# Mutating a minibinder against a bacterial adenine-specific DNA methyltransferase

Target methyltransferase, possibly a single domain of it: MKHSFARKLRREQTDVERKLWYALRDRRFQGFKFRRQQPVGTYIVDFVCFDAKLIIELDGGQHGDDAHLVYDGARSERLKADGFRVLRFWNYEVIENFDGVLEGIERVLPQTCKT

Starting minibinder, 67 residues: PEVWLDIKTTDPEEILRQVERVVDSAPPDTFIFVRDPYGETYPLGSNLSKEEILKRVREMIKKYLNR

Predicted starting complex, target first:
């Protein structure tokens, strides 16, 4: 029975999303307001900060390769045309290199001018 | 320091060549961002070996660019 691998992937995705959300919620990350699972245009994104026009997507959502994937080139170009920058991380980056994930997000956030 | 590589092609061999050039020329501890032709950015970090970076780029190509 192959379900143990798929279940492991789903649990890891849930834990990964929670781990990143914990660092971003309540303006914890440099004072920026992040929201999760938010509609932006006609798309639902994993995380967004509207003030910074930054979208963060985690690869391997609940379904991984055998799941409903929302990524495509047209989506990415539409979000970019609306002024959003989209960062994409793999789940294992969040697990194995969380400091690098946070550094990547920090580097693309605006300086906020005053922090 | 950081470096941004804007990929303008979906050709896997060209993408890997461009990434390898950047990795080979960047100072140690340089944070590398790769942006695909559709505008998505893949932060690759500053502490990965060249081999690890290239492996992640191959996964990006396979999964997202549909070469």
């Amino acid at each position: 029975m192959k379900h143990s691998f798929a279940r492991k992937l789903r649990r890891e995705q849930t834990d990964v999303e929670r781990k990143l959300w914990y660092a971003l919620r309540d303006r914890r990350f440099q004072g920026f307001k992040f929201r999760r699972q938010q509609p932006v245009g006609t798309y639902i994104v994993d995380f967004v900060c509207f003030d910074a026009k930054l979208i963060i997507e985690l690869d391997g959502g609940q379904h991984g390769d055998d799941a409903h994937l929302v990524y495509d080139g047209a989506r990415s170009e539409r979000l970019k045309a609306d002024g959003f920058r989209v960062l994409r991380f793999w789940n294992y980056e969040v697990i194995e290199n969380f400091d690098g994930v946070l550094e990547g997000i920090e580097r693309v956030l605006p300086q906020t001018c005053k922090t | 320091p950081e470096v941004w590589l804007d990929i303008k092609t979906t050709d896997p061999e060209e993408i890997l060549r461009q990434v390898e050039r950047v990795v080979d020329s960047a100072p140690p501890d340089t944070f590398i961002f790769v942006r695909d032709p559709y505008g998505e950015t893949y932060p690759l970090g500053s502490n990965l070996s060249k081999e690890e970076i290239l492996k992640r780029v191959r996964e990006m190509i396979k999964k997202y660019l549909n070469r």

The site centres on a target strand, where Val86 and Arg88 form backbone hydrogen bonds with binder Thr41. On one side, binder Trp4, Phe31 and Phe33 cover the target helix carrying Gly104, Arg107 and Val108. On the other, the binder's second helix meets target Asp59, Tyr71, Trp90, Tyr92 and Glu93.

All structures and binding outcomes here are predictions from modelled interfaces, not measurements. Each trial mutates the reference, meaning the best design so far, and is compared with it.

## Trial 1: F33V and P43W

With F33V and P43W, the design scores far below the reference, and both are dropped. Binder Phe33 originally lies against target Gly104, Arg107 and Val108, and binder Pro43 against target Leu87 and Phe89. The variant cannot be placed reliably, but valine may underfill the first site while tryptophan crowds the second.

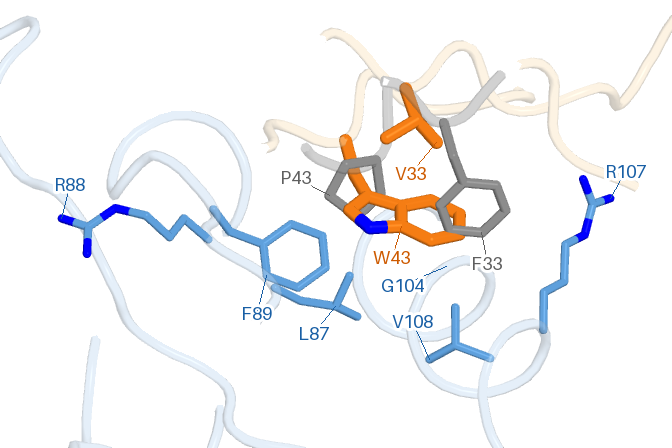
P43W and F33V (old side chains gray, new ones orange) near target Leu87, Phe89, Gly104 and Val108 (blue). Each close-up shows one of several predicted models, with close polar atoms joined by dashes; a bond that most other predictions lack is treated as absent in the text.

## Trial 2: Y38R and K63H

Y38R and K63H are together predicted to weaken binding, so the reference stays. There, binder loop residue Tyr38 rests on target Gly73, and binder Lys63 forms a salt bridge with target Asp59. Either contact could suffer, but the variant's position is too uncertain to tell.

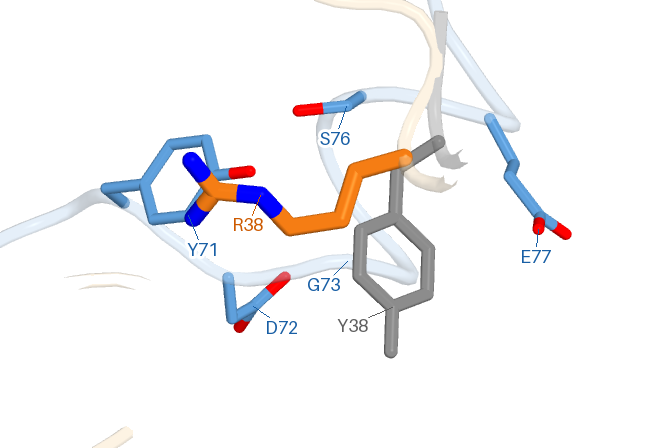
Y38R, overlaid on the reference pose, beside target Tyr71, Gly73 and Glu77.

## Trial 3: F31E and T41Y

F31E with T41Y gives a far poorer predicted binder, which is set aside. In the reference, binder Phe31 covers target Glu103, Gly104 and Arg107, while binder Thr41 touches target Leu87. No dependable complex emerges. Plausibly, glutamate is repelled by target Glu103, or the bulky tyrosine disturbs the strand pairing.

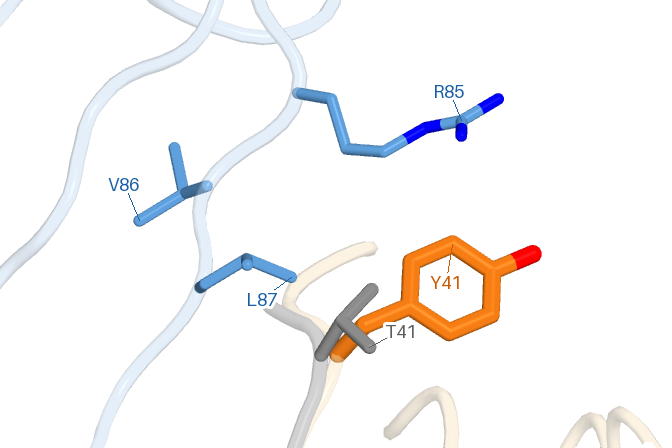
T41Y, overlaid on the reference pose, with target Arg85, Val86 and Leu87.

## Trial 4: M60Y and Y64E

The pair M60Y and Y64E is predicted to be damaging and is not kept. Binder Tyr60 touches target Trp90, as methionine does. Binder Tyr64 hydrogen-bonds to target Asp59 and contacts target Tyr71, Arg88 and Trp90, whereas glutamate finds no lasting partner. That loss probably outweighs new packing between binder Glu40 and target Arg88.

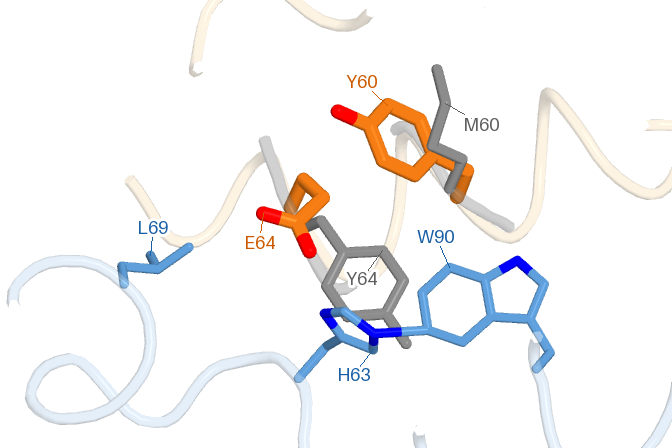
Y64E and M60Y, with the old binder overlaid on the new pose, near target His63, Leu69 and Trp90.

## Trial 5: E40W and E59Y

E40W and E59Y score about level with the reference, which stays. Binder Glu40 gives up its hydrogen bond to target Ser76 and salt bridge to target Arg88, and tryptophan instead lies against target Asp59, Arg88, Phe89 and Trp90. Binder residue 59 loses its hydrogen bond to target Tyr92. The binder shifts, shedding further contacts but gaining hydrogen bonds to target Trp90, Asn97 and Arg107, which may compensate.

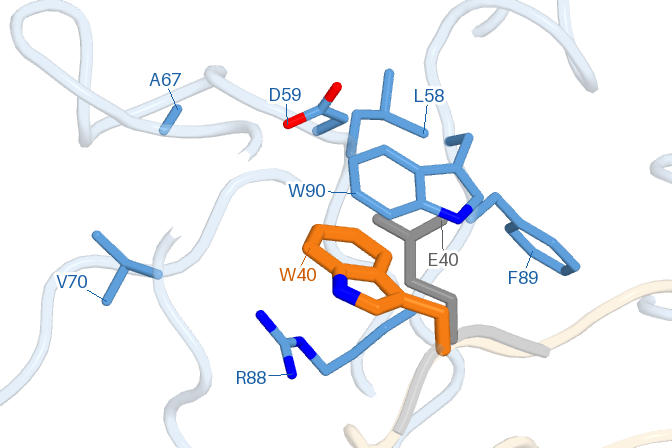
E40W, with the old binder overlaid on the new pose, near target Asp59, Arg88, Phe89 and Trp90.

## Trial 6: F31E and F33Q

Combining F31E with F33Q is predicted to weaken binding greatly, and neither is retained. Both binder phenylalanines cover target Gly104, whose lack of a side chain leaves room for flat rings. Flexible polar replacements probably suit this patch poorly, although there is no trustworthy pose to confirm it.

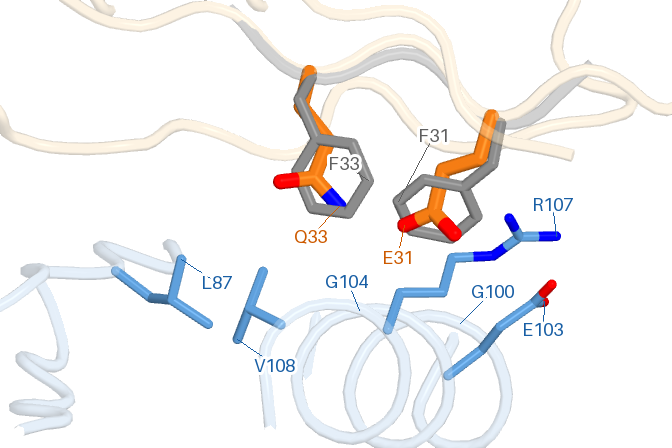
F31E and F33Q, overlaid on the reference pose, facing target Glu103, Gly104, Arg107 and Val108.

## Trial 7: E59W and K63Y

E59W and K63Y are predicted to be tolerated, with no clear gain, so the reference holds. Binder residue 59 trades its hydrogen bond for packing against target Trp90 and Tyr92. Binder residue 63 loses its salt bridge but hydrogen-bonds to the backbone of target Gly61 and touches target Gly64. Elsewhere, a hydrogen bond forms to target Lys80 and one to target Val86 disappears. The exchanges seem to cancel.

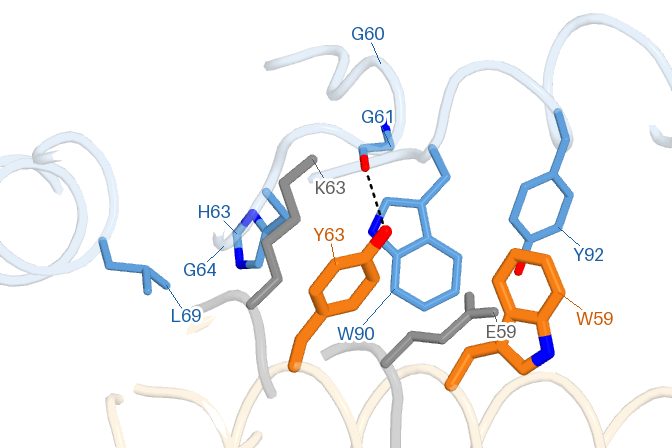
K63Y and E59W beside target Gly61, Gly64, Trp90 and Tyr92.

## Trial 8: E40K and P43H

The variant with E40K and P43H scores far below the reference and is discarded. Its placement is unreliable, but lysine would put a positive charge where binder Glu40 pairs with target Arg88. Histidine may also fit poorly against the nonpolar target residues Leu87 and Phe89.

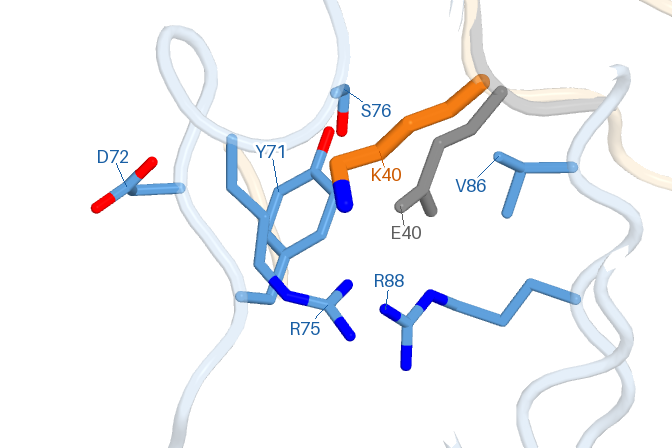
E40K, overlaid on the reference pose, near target Tyr71, Ser76, Val86 and Arg88.

## Trial 9: W4L and L65M

W4L and L65M make a poorer predicted binder, leaving the reference in place. Binder Trp4 normally reaches target Val108, while binder Leu65 only grazes target Tyr71. Losing the large ring is the likelier cause, though the new complex is uncertain.

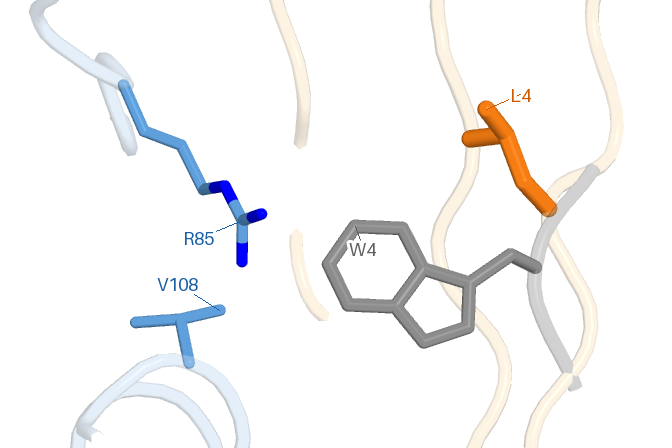
W4L with target Arg85 and Val108.

## Trial 10: E2K and Y38F

Together, E2K and Y38F are predicted to be highly damaging, and both are dropped. E2K reverses the charge that pairs with target Arg107, while Y38F removes a hydroxyl from the ring over target Gly73. Repulsion is a reasonable explanation, but no reliable pose supports it and the mutations are not tested separately.

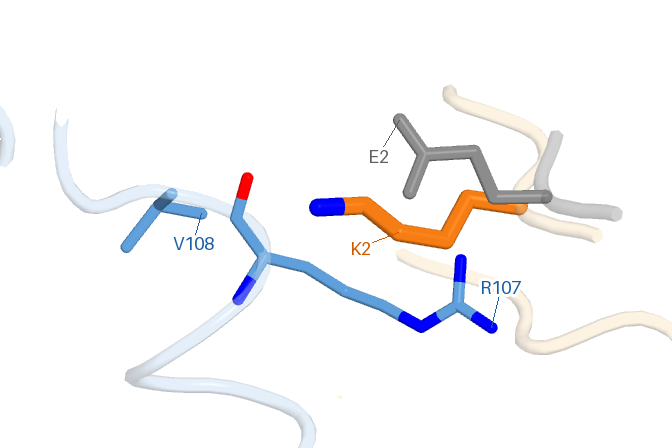
E2K, overlaid on the reference pose, beside target Arg107 and Val108.

## Trial 11: P43V and R56K

P43V with R56K scores below the reference and is not adopted. Binder Arg56 lies against target Tyr92 and pairs with target Glu93. Lysine keeps the charge but lacks arginine's flat end, and valine stays nonpolar but lacks proline's ring. Shape may matter at either position, though the variant's contacts remain unresolved.

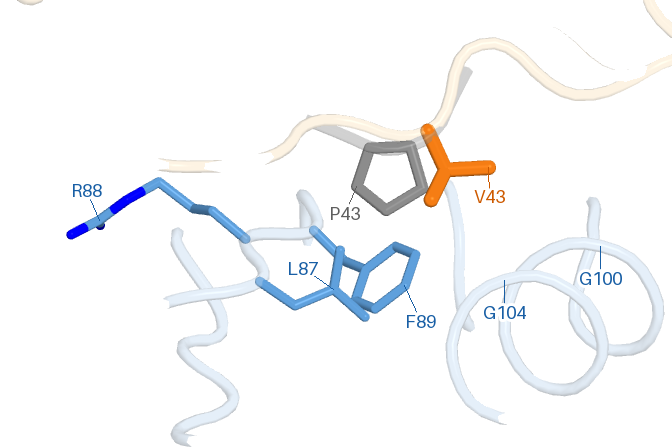
P43V near target Leu87, Phe89, Gly100 and Gly104.

## Trial 12: F33H and T41D

F33H and T41D yield a much poorer predicted binder, so the reference stands. The variant has no convincing placement. Histidine brings polarity to the patch around target Val108, and aspartate, a poor strand former, brings charge next to target Leu87. Either could be costly.

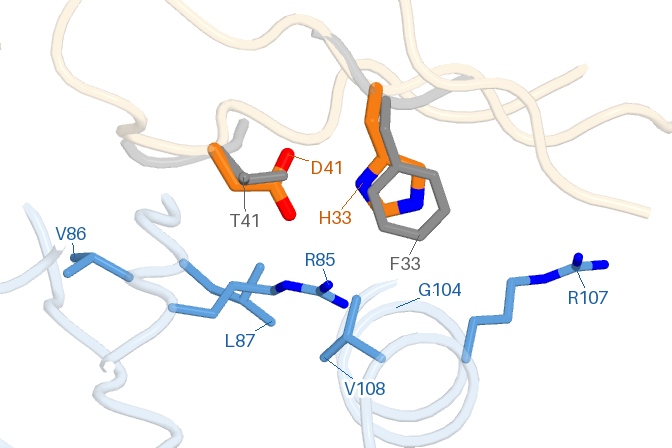
T41D and F33H, overlaid on the reference pose, with target Val86, Leu87, Gly104 and Val108.

## Trial 13: E20D and K63V

E20D and K63V leave predicted binding about unchanged and are not carried forward. Binder residue 20 has no stable target contact in either form. Binder Val63 merely brushes target Gly61 and Ala67, which suggests that the lysine's salt bridge to target Asp59 is dispensable.

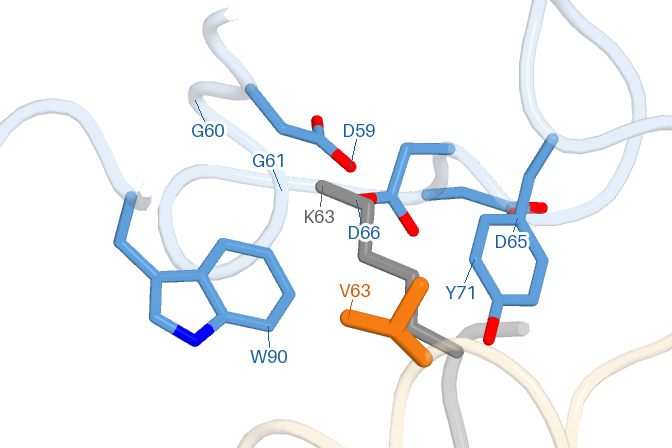
K63V near target Asp59, Gly61, Tyr71 and Trp90.

## Trial 14: K63F and Y64I

K63F and Y64I are predicted to strengthen binding, and this design becomes the reference. Binder Phe63 settles against target Tyr71, Arg88 and Trp90, the patch previously covered by binder Tyr64, while binder Ile64 retains contact with target Tyr71. Both polar links to target Asp59 go, as does the contact of binder Met60 with target Trp90. A ring at position 63 apparently can take over this patch, though neither mutation can be credited alone.

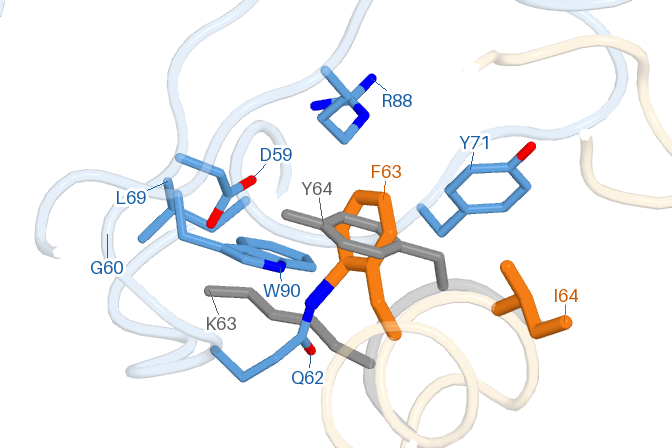
K63F and Y64I beside target Asp59, Tyr71, Arg88 and Trp90.

## Trial 15: P1Q and E40D

Adding P1Q and E40D gives a better predicted binder, and both join the reference. Binder residue 1 only skims target Arg107 before and after. Binder Asp40 keeps the salt bridge to target Arg88 and the hydrogen bond to target Ser76, and adds one to target Tyr71. The shorter acid probably fits this polar cluster better, although its effect is not isolated.

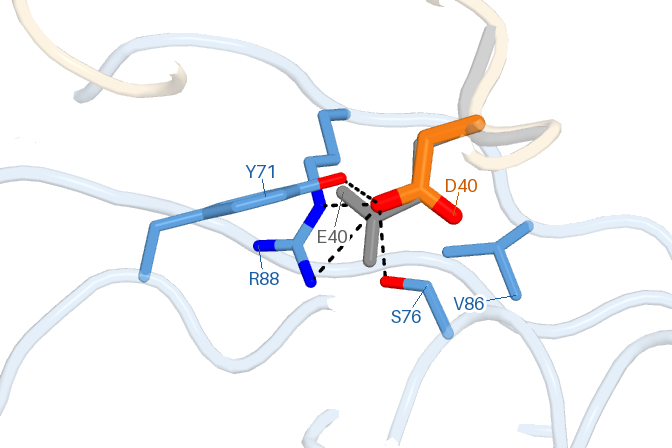
E40D among target Tyr71, Ser76, Val86 and Arg88.

## Trial 16: D36T and K55S

D36T and K55S are predicted to be advantageous as a pair, and both are kept. Binder residue 36 loses its hydrogen bond to target Tyr71, and binder residue 55 its faint contact with target Tyr92, so local contacts do not explain the gain. Adjustments elsewhere may contribute: binder Glu59 gains a hydrogen bond to the backbone of target Gln62, and binder Phe63 exchanges contact with target Arg88 for target Leu69.

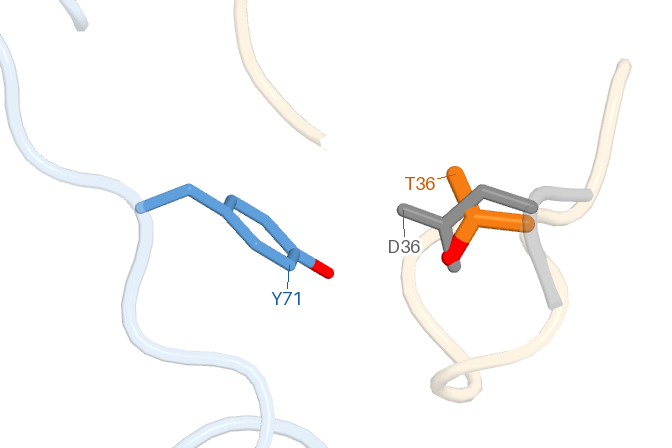
D36T beside target Tyr71.

## The resulting design

The best design comes from trial 16 and carries P1Q, D36T, E40D, K55S, K63F and Y64I. It scores far above the start, and its interface is predicted with confidence.

Final sequence: QEVWLDIKTTDPEEILRQVERVVDSAPPDTFIFVRTPYGDTYPLGSNLSKEEILSRVREMIKFILNR

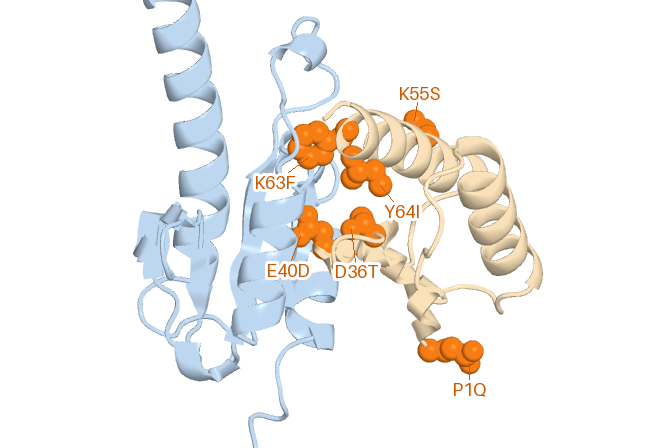
The whole final complex, with the target pale blue, the binder pale orange and side chains that differ from the start as orange spheres.

## What the target wants from a binder

The predictions favor a binder strand that pairs with target Val86 and Arg88 through binder Thr41, with binder Tyr42 against target Arg88 and Trp90 and compact binder Pro43 against target Leu87 and Phe89. They also favor aromatic rings at binder positions 4, 31 and 33 over the target helix, and phenylalanine at 63 with isoleucine at 64 on the patch around target Tyr71 and Trp90.

The preferred charges are complementary: a short acid at binder position 40 for target Arg88, binder Glu2 for target Arg107, and binder Arg56 for target Glu93. A salt bridge to target Asp59 appears optional.

Because the mutations come in pairs, rules for single positions are inferences. On the binder, the predictions argue against positive charge at 2 or 40, smaller or polar replacements for the rings at 4, 31 and 33, substitutions at 41 or 43, and removing the ring at 64 without supplying one at 63.